# Mutating a minibinder against an archaeal isoaspartate methyltransferase

The site on this target posed a mixed chemical problem. A hydrophobic helical surface rich in methionine and leucine lay among lysines and arginines, near a loop bearing tyrosine, histidine and acidic residues. A binder had to cover the nonpolar surface while accommodating the charged and polar groups around it.

The target was protein-L-isoaspartate(D-aspartate) O-methyltransferase from a Methanomassiliicoccales archaeon, and the binder was a three-helix protein of 77 residues. All structures and binding outcomes described here were computed, not measured.

Target sequence: MDKPMGKLSFKMMAAMLRLFKRGPFMRQRLEFAGIREGHVVLDFGSGPGYFAALAAEIVGPHGKVYAADIQPLVTYYIERLKENRCLENLEAIVTDCDTSLPDESVDVVLLFDIIHMLEDPYRIISEMRRVLKNDGTLCMDVYHMDEGRAIRIIESVGFSKDGQLENTINFVKNIE

Starting binder sequence: PPGLTREERRERFDELLDDAGPLFLDFVEERIRRHGIDSPDDLDDDFDEFAMDFLAHLRENASEDFIAELADFMRRI

Each design was made from, and compared with, the baseline, meaning the best design up to that point. All mutations were in the binder.

## I67F

With I67F in helix 3, the design was predicted to bind far worse and was dropped. Binder Ile67 had made no consistent target contact, and the mutant could not be placed reliably. No lost contact explained this, although a bulky ring may have disturbed the binder's own packing.

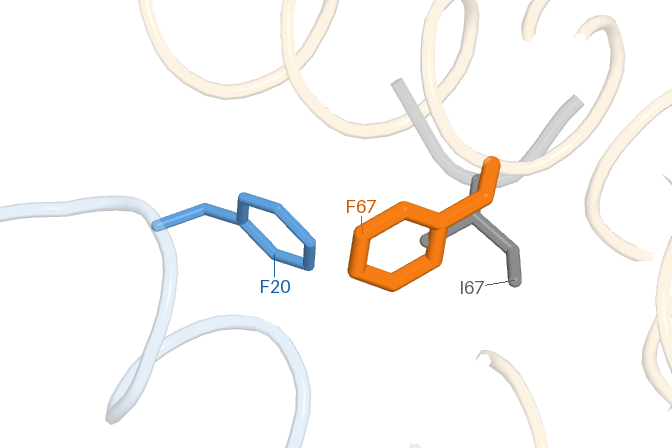
I67F near target Phe20, with the old side chain in gray, the new one in orange and target residues in blue. Dashes in these pictures mark polar contacts in a single prediction; a bond that most other predictions lack is treated as absent in the text.

## E7D

Shortening an acidic side chain in helix 1 with E7D was predicted to be neutral. Neither glutamate nor aspartate engaged the target steadily, and the charge was conserved. Binder Leu55 gained a contact with target Phe20, but the baseline remained unchanged.

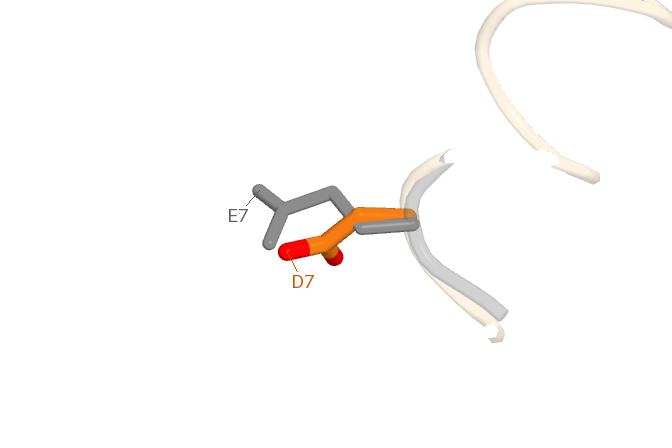
E7D, with no target residue close enough to be drawn.

## A51I

The A51I design was expected to be a much weaker binder and was set aside. In helix 2, Ala51 had rested against target Ala15 and Leu19, whereas isoleucine yielded no dependable model of the complex. The helices probably approached too closely here to admit a larger, branched side chain.

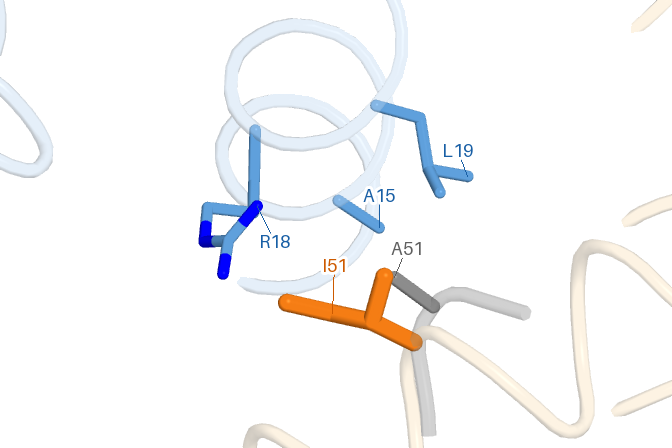
A51I with target Ala15, Arg18 and Leu19.

## R75Q

R75Q left predicted binding about the same and was not kept. Binder Arg75, in helix 3, had lain against target Arg22, bringing two positive charges together. Glutamine removed that pairing and contacted both Arg22 and target Phe25, while binder Leu55 reached target Phe20. The repulsion had apparently cost little, perhaps because water screened it.

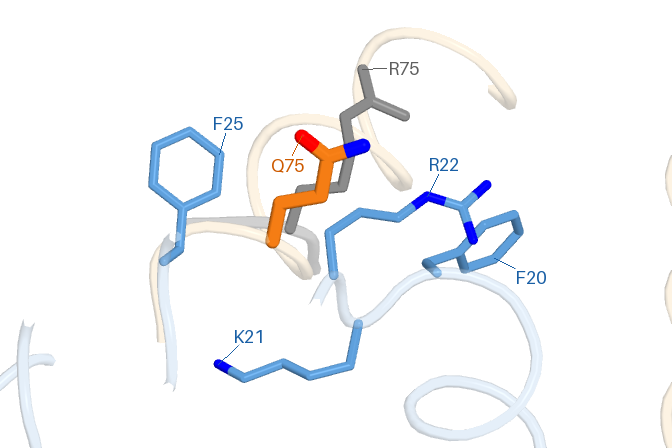
R75Q with target Phe20, Lys21, Arg22 and Phe25.

## L70T

By the model, L70T made the design far less likely to bind, and leucine was retained. From helix 3, Leu70 had covered target Met16 and Phe20, and without it no binding arrangement was clearly supported. Threonine is shorter, more polar and branched next to the backbone, and any of these traits could have spoiled the hydrophobic fit.

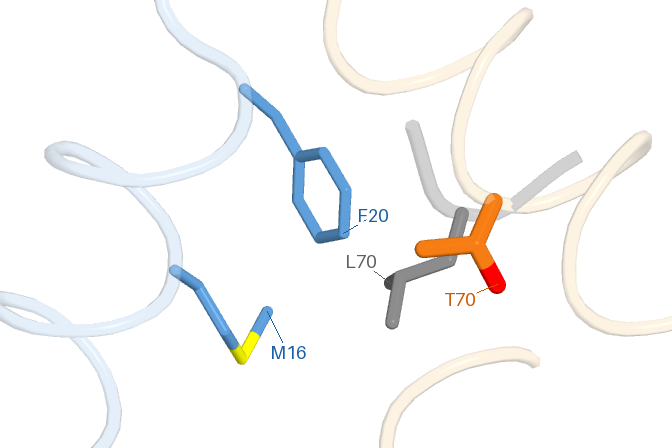
L70T, overlaid on the baseline pose, with target Met16 and Phe20.

## D44F

D44F was predicted to be strongly deleterious and was discarded. Asp44, in the loop before helix 2, had formed a salt bridge with target Lys11, a hydrogen bond to target Tyr77 and a backbone hydrogen bond to target Tyr76. The mutant's placement was uncertain. Phenylalanine can supply neither the charge nor side-chain hydrogen bonds, and its bulk may also have distorted the loop.

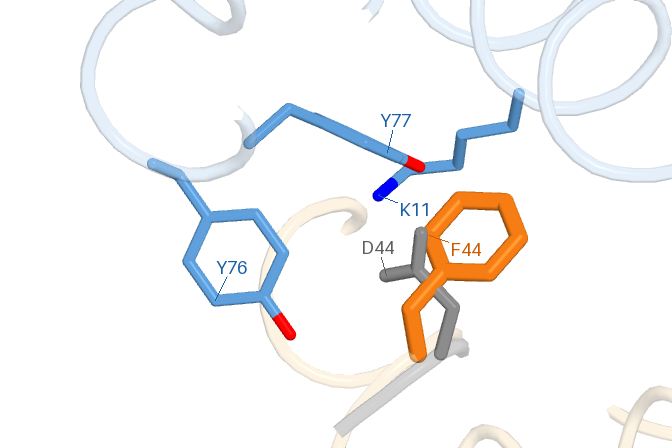
D44F, overlaid on the baseline pose, with target Lys11, Tyr76 and Tyr77.

## F73H

The design carrying F73H in helix 3 was predicted to bind better and became the baseline. Phe73 had only grazed target Tyr143, and histidine lightly touched both Tyr143 and target His144. A smaller, polar ring may have suited this loop better.

Contacts also shifted along helix 1. Binder Arg6 gained a hydrogen bond to the backbone of target Val142 and contacts with target Tyr143 and Met145. Binder Arg10 and Phe13 left Tyr143, and binder Asp14 lost its hydrogen bond to His144. The predicted gain could therefore not be traced to one interaction.

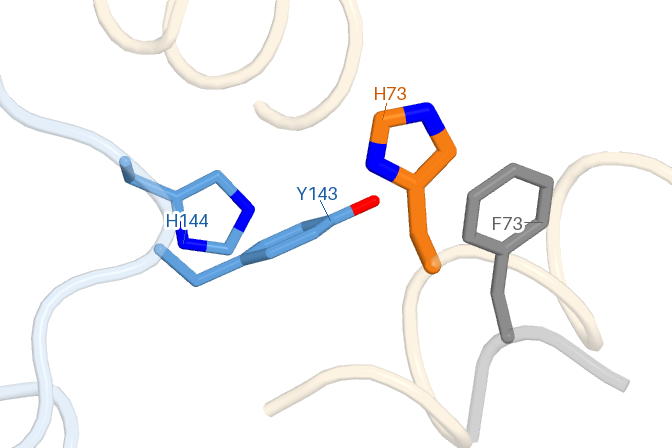
F73H with target Tyr143 and His144.

## F13Q

F13Q was expected to give a weaker binder and was not adopted. In helix 1, Phe13 had lain against target His144, but glutamine only brushed target Tyr143. Binder Arg10 regained Tyr143, while Arg6 lost the contacts it had just acquired. The aromatic ring may have helped seat this helix against the target loop.

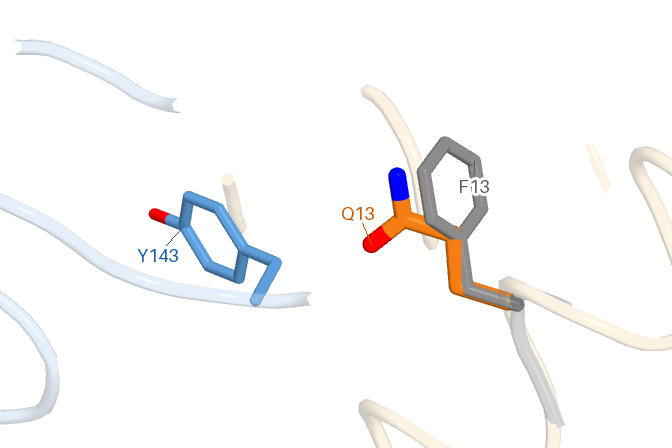
F13Q, with the baseline binder overlaid on the new pose, beside target Tyr143.

## L70V

Predicted binding was far worse with L70V, so the baseline stood. Binder Leu70 had contacted target Met16, and the valine design could not be positioned with confidence. Because valine is nonpolar, polarity alone could not explain both this result and that of L70T. Both replacements are shorter than leucine and less favorable in helices, which suggested that reach or helix stability mattered.

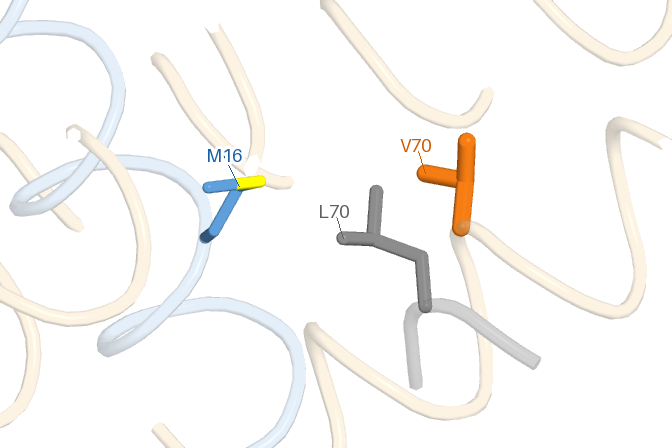
L70V, overlaid on the baseline pose, with target Met16.

## F24L, H73I and R76I

Together, F24L, H73I and R76I were predicted to be highly deleterious, and none was carried forward. Phe24 in helix 1 had spanned target Leu8, Lys11 and Met12. In helix 3, His73 had lightly touched target Tyr143 and His144, and Arg76 had rested on Tyr143. No reliable complex emerged. The mutations shrank a hydrophobic contact and removed two polar groups beside the target loop, but their effects could not be separated.

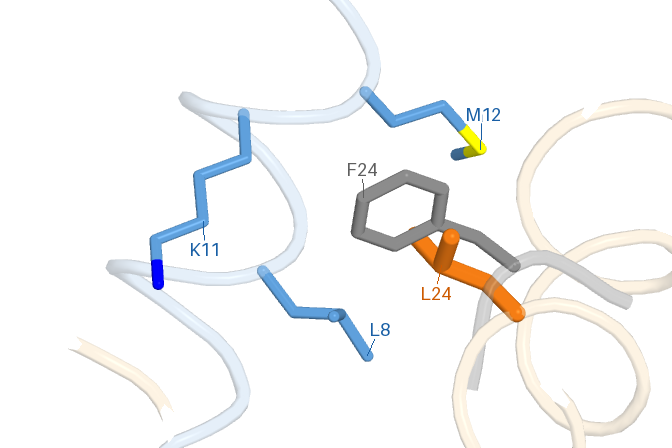
F24L with target Leu8, Lys11 and Met12.

## A20L, L70A and R75Y

The combination of A20L, L70A and R75Y was far less likely to bind, by the model, and was rejected. Ala20 in helix 1 had just reached target Met12, Leu70 had contacted target Met16, and Arg75 had skimmed target Phe20 and Lys21. The mutant lacked a well-defined binding mode. Shortening Leu70 was a plausible cause given the earlier designs, but added bulk at the other two positions could also have contributed.

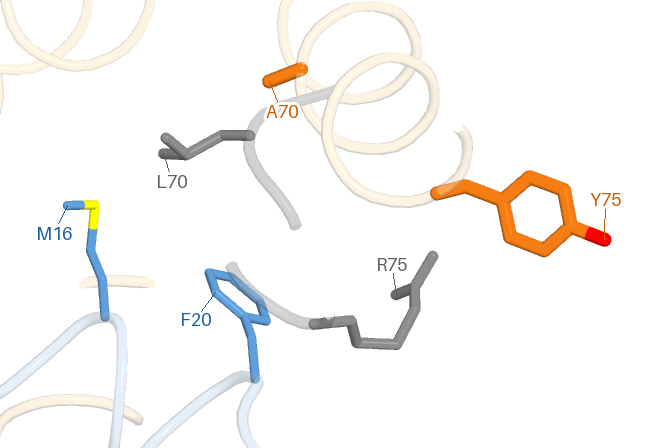
R75Y and L70A, overlaid on the baseline pose, with target Met16 and Phe20.

## F13L

F13L was predicted to bind worse, and phenylalanine stayed. Leucine lost the contact with target His144 and found no steady replacement. Binder Arg6 traded contacts with target Tyr143, Met145 and Glu147 for one with Asn167, while binder Arg10 and Asp14 recovered their interactions with Tyr143 and His144, respectively. Since both a polar and an aliphatic substitute fell short, the size or flat face of the ring seemed important.

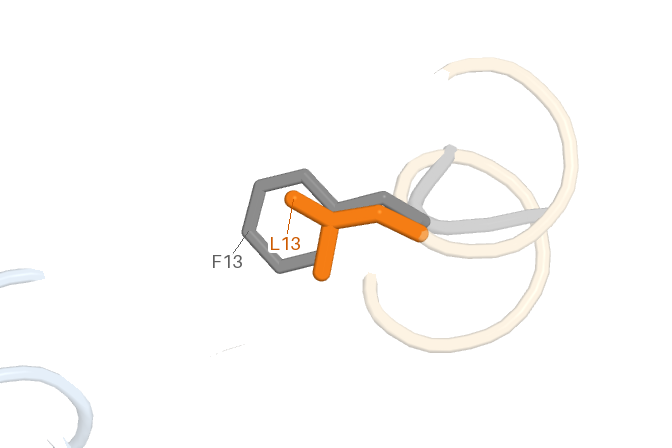
F13L, with the baseline binder overlaid on the new pose and no target residue close enough to be drawn.

## R6P

R6P, at the start of helix 1, was predicted to be beneficial and gave a new baseline. Arg6 had contacted target Val142, Tyr143, Met145, Asp146 and Glu147, with a hydrogen bond to the Val142 backbone and a salt bridge to Glu147. Proline kept only Met145 and Asp146, and binder Phe54 lost contact with target Met12. These losses did not explain the outcome. Proline is often well accommodated in the first turn of a helix and may have stiffened it.

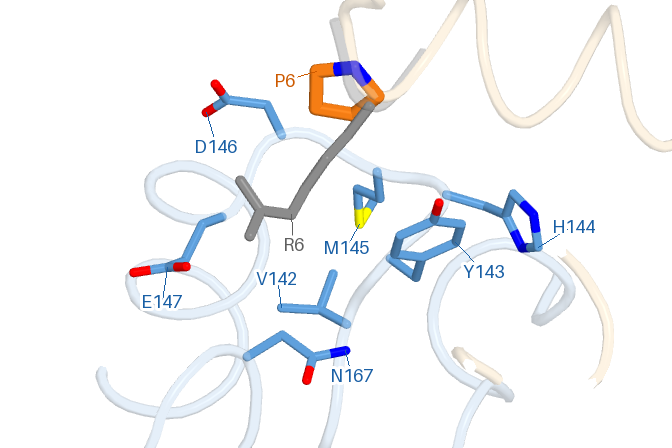
R6P with target Val142 through Glu147 and Asn167.

## E7D, F47S and R76H

With E7D, F47S and R76H combined, the design was expected to be a stronger binder, and all three entered the baseline. Asp7 lightly touched target Met145 and Asp146, where glutamate had made no steady contact. His76 preserved arginine's contact with target Tyr143. In the binder loop, Phe47 had lain against target Tyr76, Tyr77, Arg80 and Leu81, whereas serine only grazed target Arg18.

Nearby, binder Asp45 exchanged a backbone hydrogen bond to Arg80 for a salt bridge with target Lys11, and binder Asp46 moved against Arg80. Binder Leu55 and Leu70 lost contact with target Phe20. Removing the ring may have let the acidic loop settle against the basic residues, but no mutation could be credited individually. E7D alone had been predicted to be neutral on an earlier baseline.

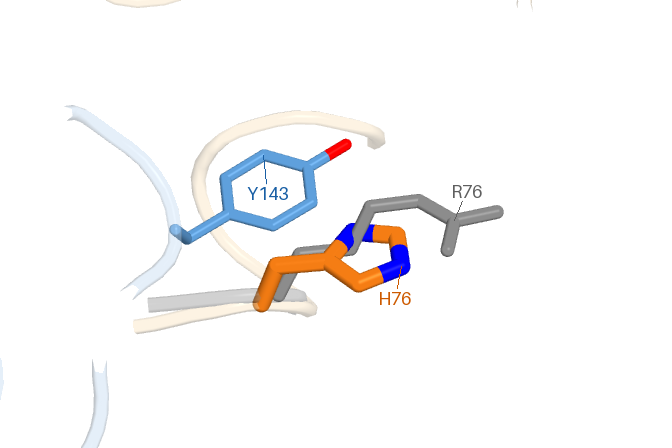
R76H with target Tyr143.

## P40E

P40E made no appreciable difference to predicted binding and was left out. Pro40, in the binder loop, had no steady target contact. Glutamate came marginally within reach of target Lys7, Leu8 and Lys11 but formed no salt bridge, so proximity to positive charge was apparently not enough.

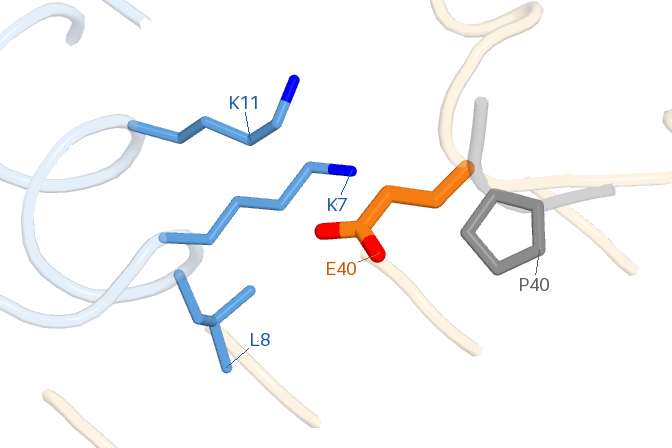
P40E with target Lys7, Leu8 and Lys11.

## The resulting binder

The best design carried R6P, E7D, F47S, F73H and R76H. It was predicted to bind far better than the starting design, and its interface was modelled with confidence.

Final binder sequence: PPGLTPDERRERFDELLDDAGPLFLDFVEERIRRHGIDSPDDLDDDSDEFAMDFLAHLRENASEDFIAELADHMRHI

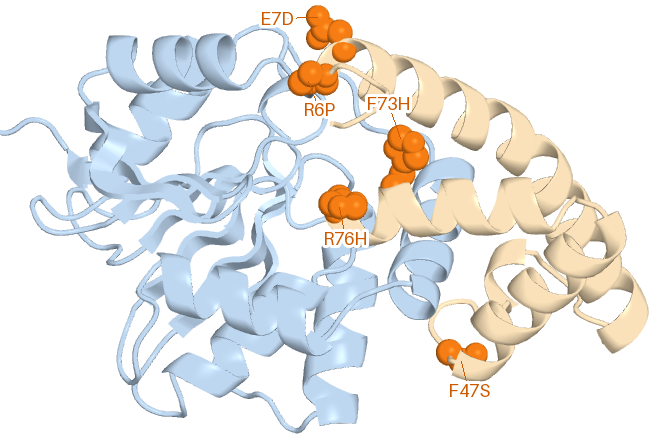
The final complex, with the target in pale blue, the binder in pale orange and side chains that differ from the start as orange spheres.

## What the predictions favored at this site

On the target's hydrophobic helix, the predictions favored closely fitted nonpolar side chains. Binder Leu70 met target Met16, and small Ala51 sat against target Ala15, Arg18 and Leu19. Binder Phe24 covered target Leu8, Lys11 and Met12, and binder Met74 spanned target Met13, Met16, Leu17 and Phe20, although neither was mutated alone.

Along the basic border, the favored design presented carboxylates. Binder Asp45, Asp46 and Asp48 formed salt bridges with target Lys11, Arg80 and Arg18, respectively, with a small serine at position 47.

At the target loop, the predictions favored rings. Binder Phe13 lay against target His144, binder His73 hydrogen-bonded to that same histidine, and binder His76 contacted target Tyr143. Binder Pro6 met target Met145 and Asp146, while binder Arg9 and Arg10 hydrogen-bonded to the backbones of target Tyr143 and His116.

The changes to avoid, according to the predictions, were shortening Leu70, enlarging Ala51, replacing the ring of Phe13 with glutamine or leucine, and introducing phenylalanine at position 44 or 67.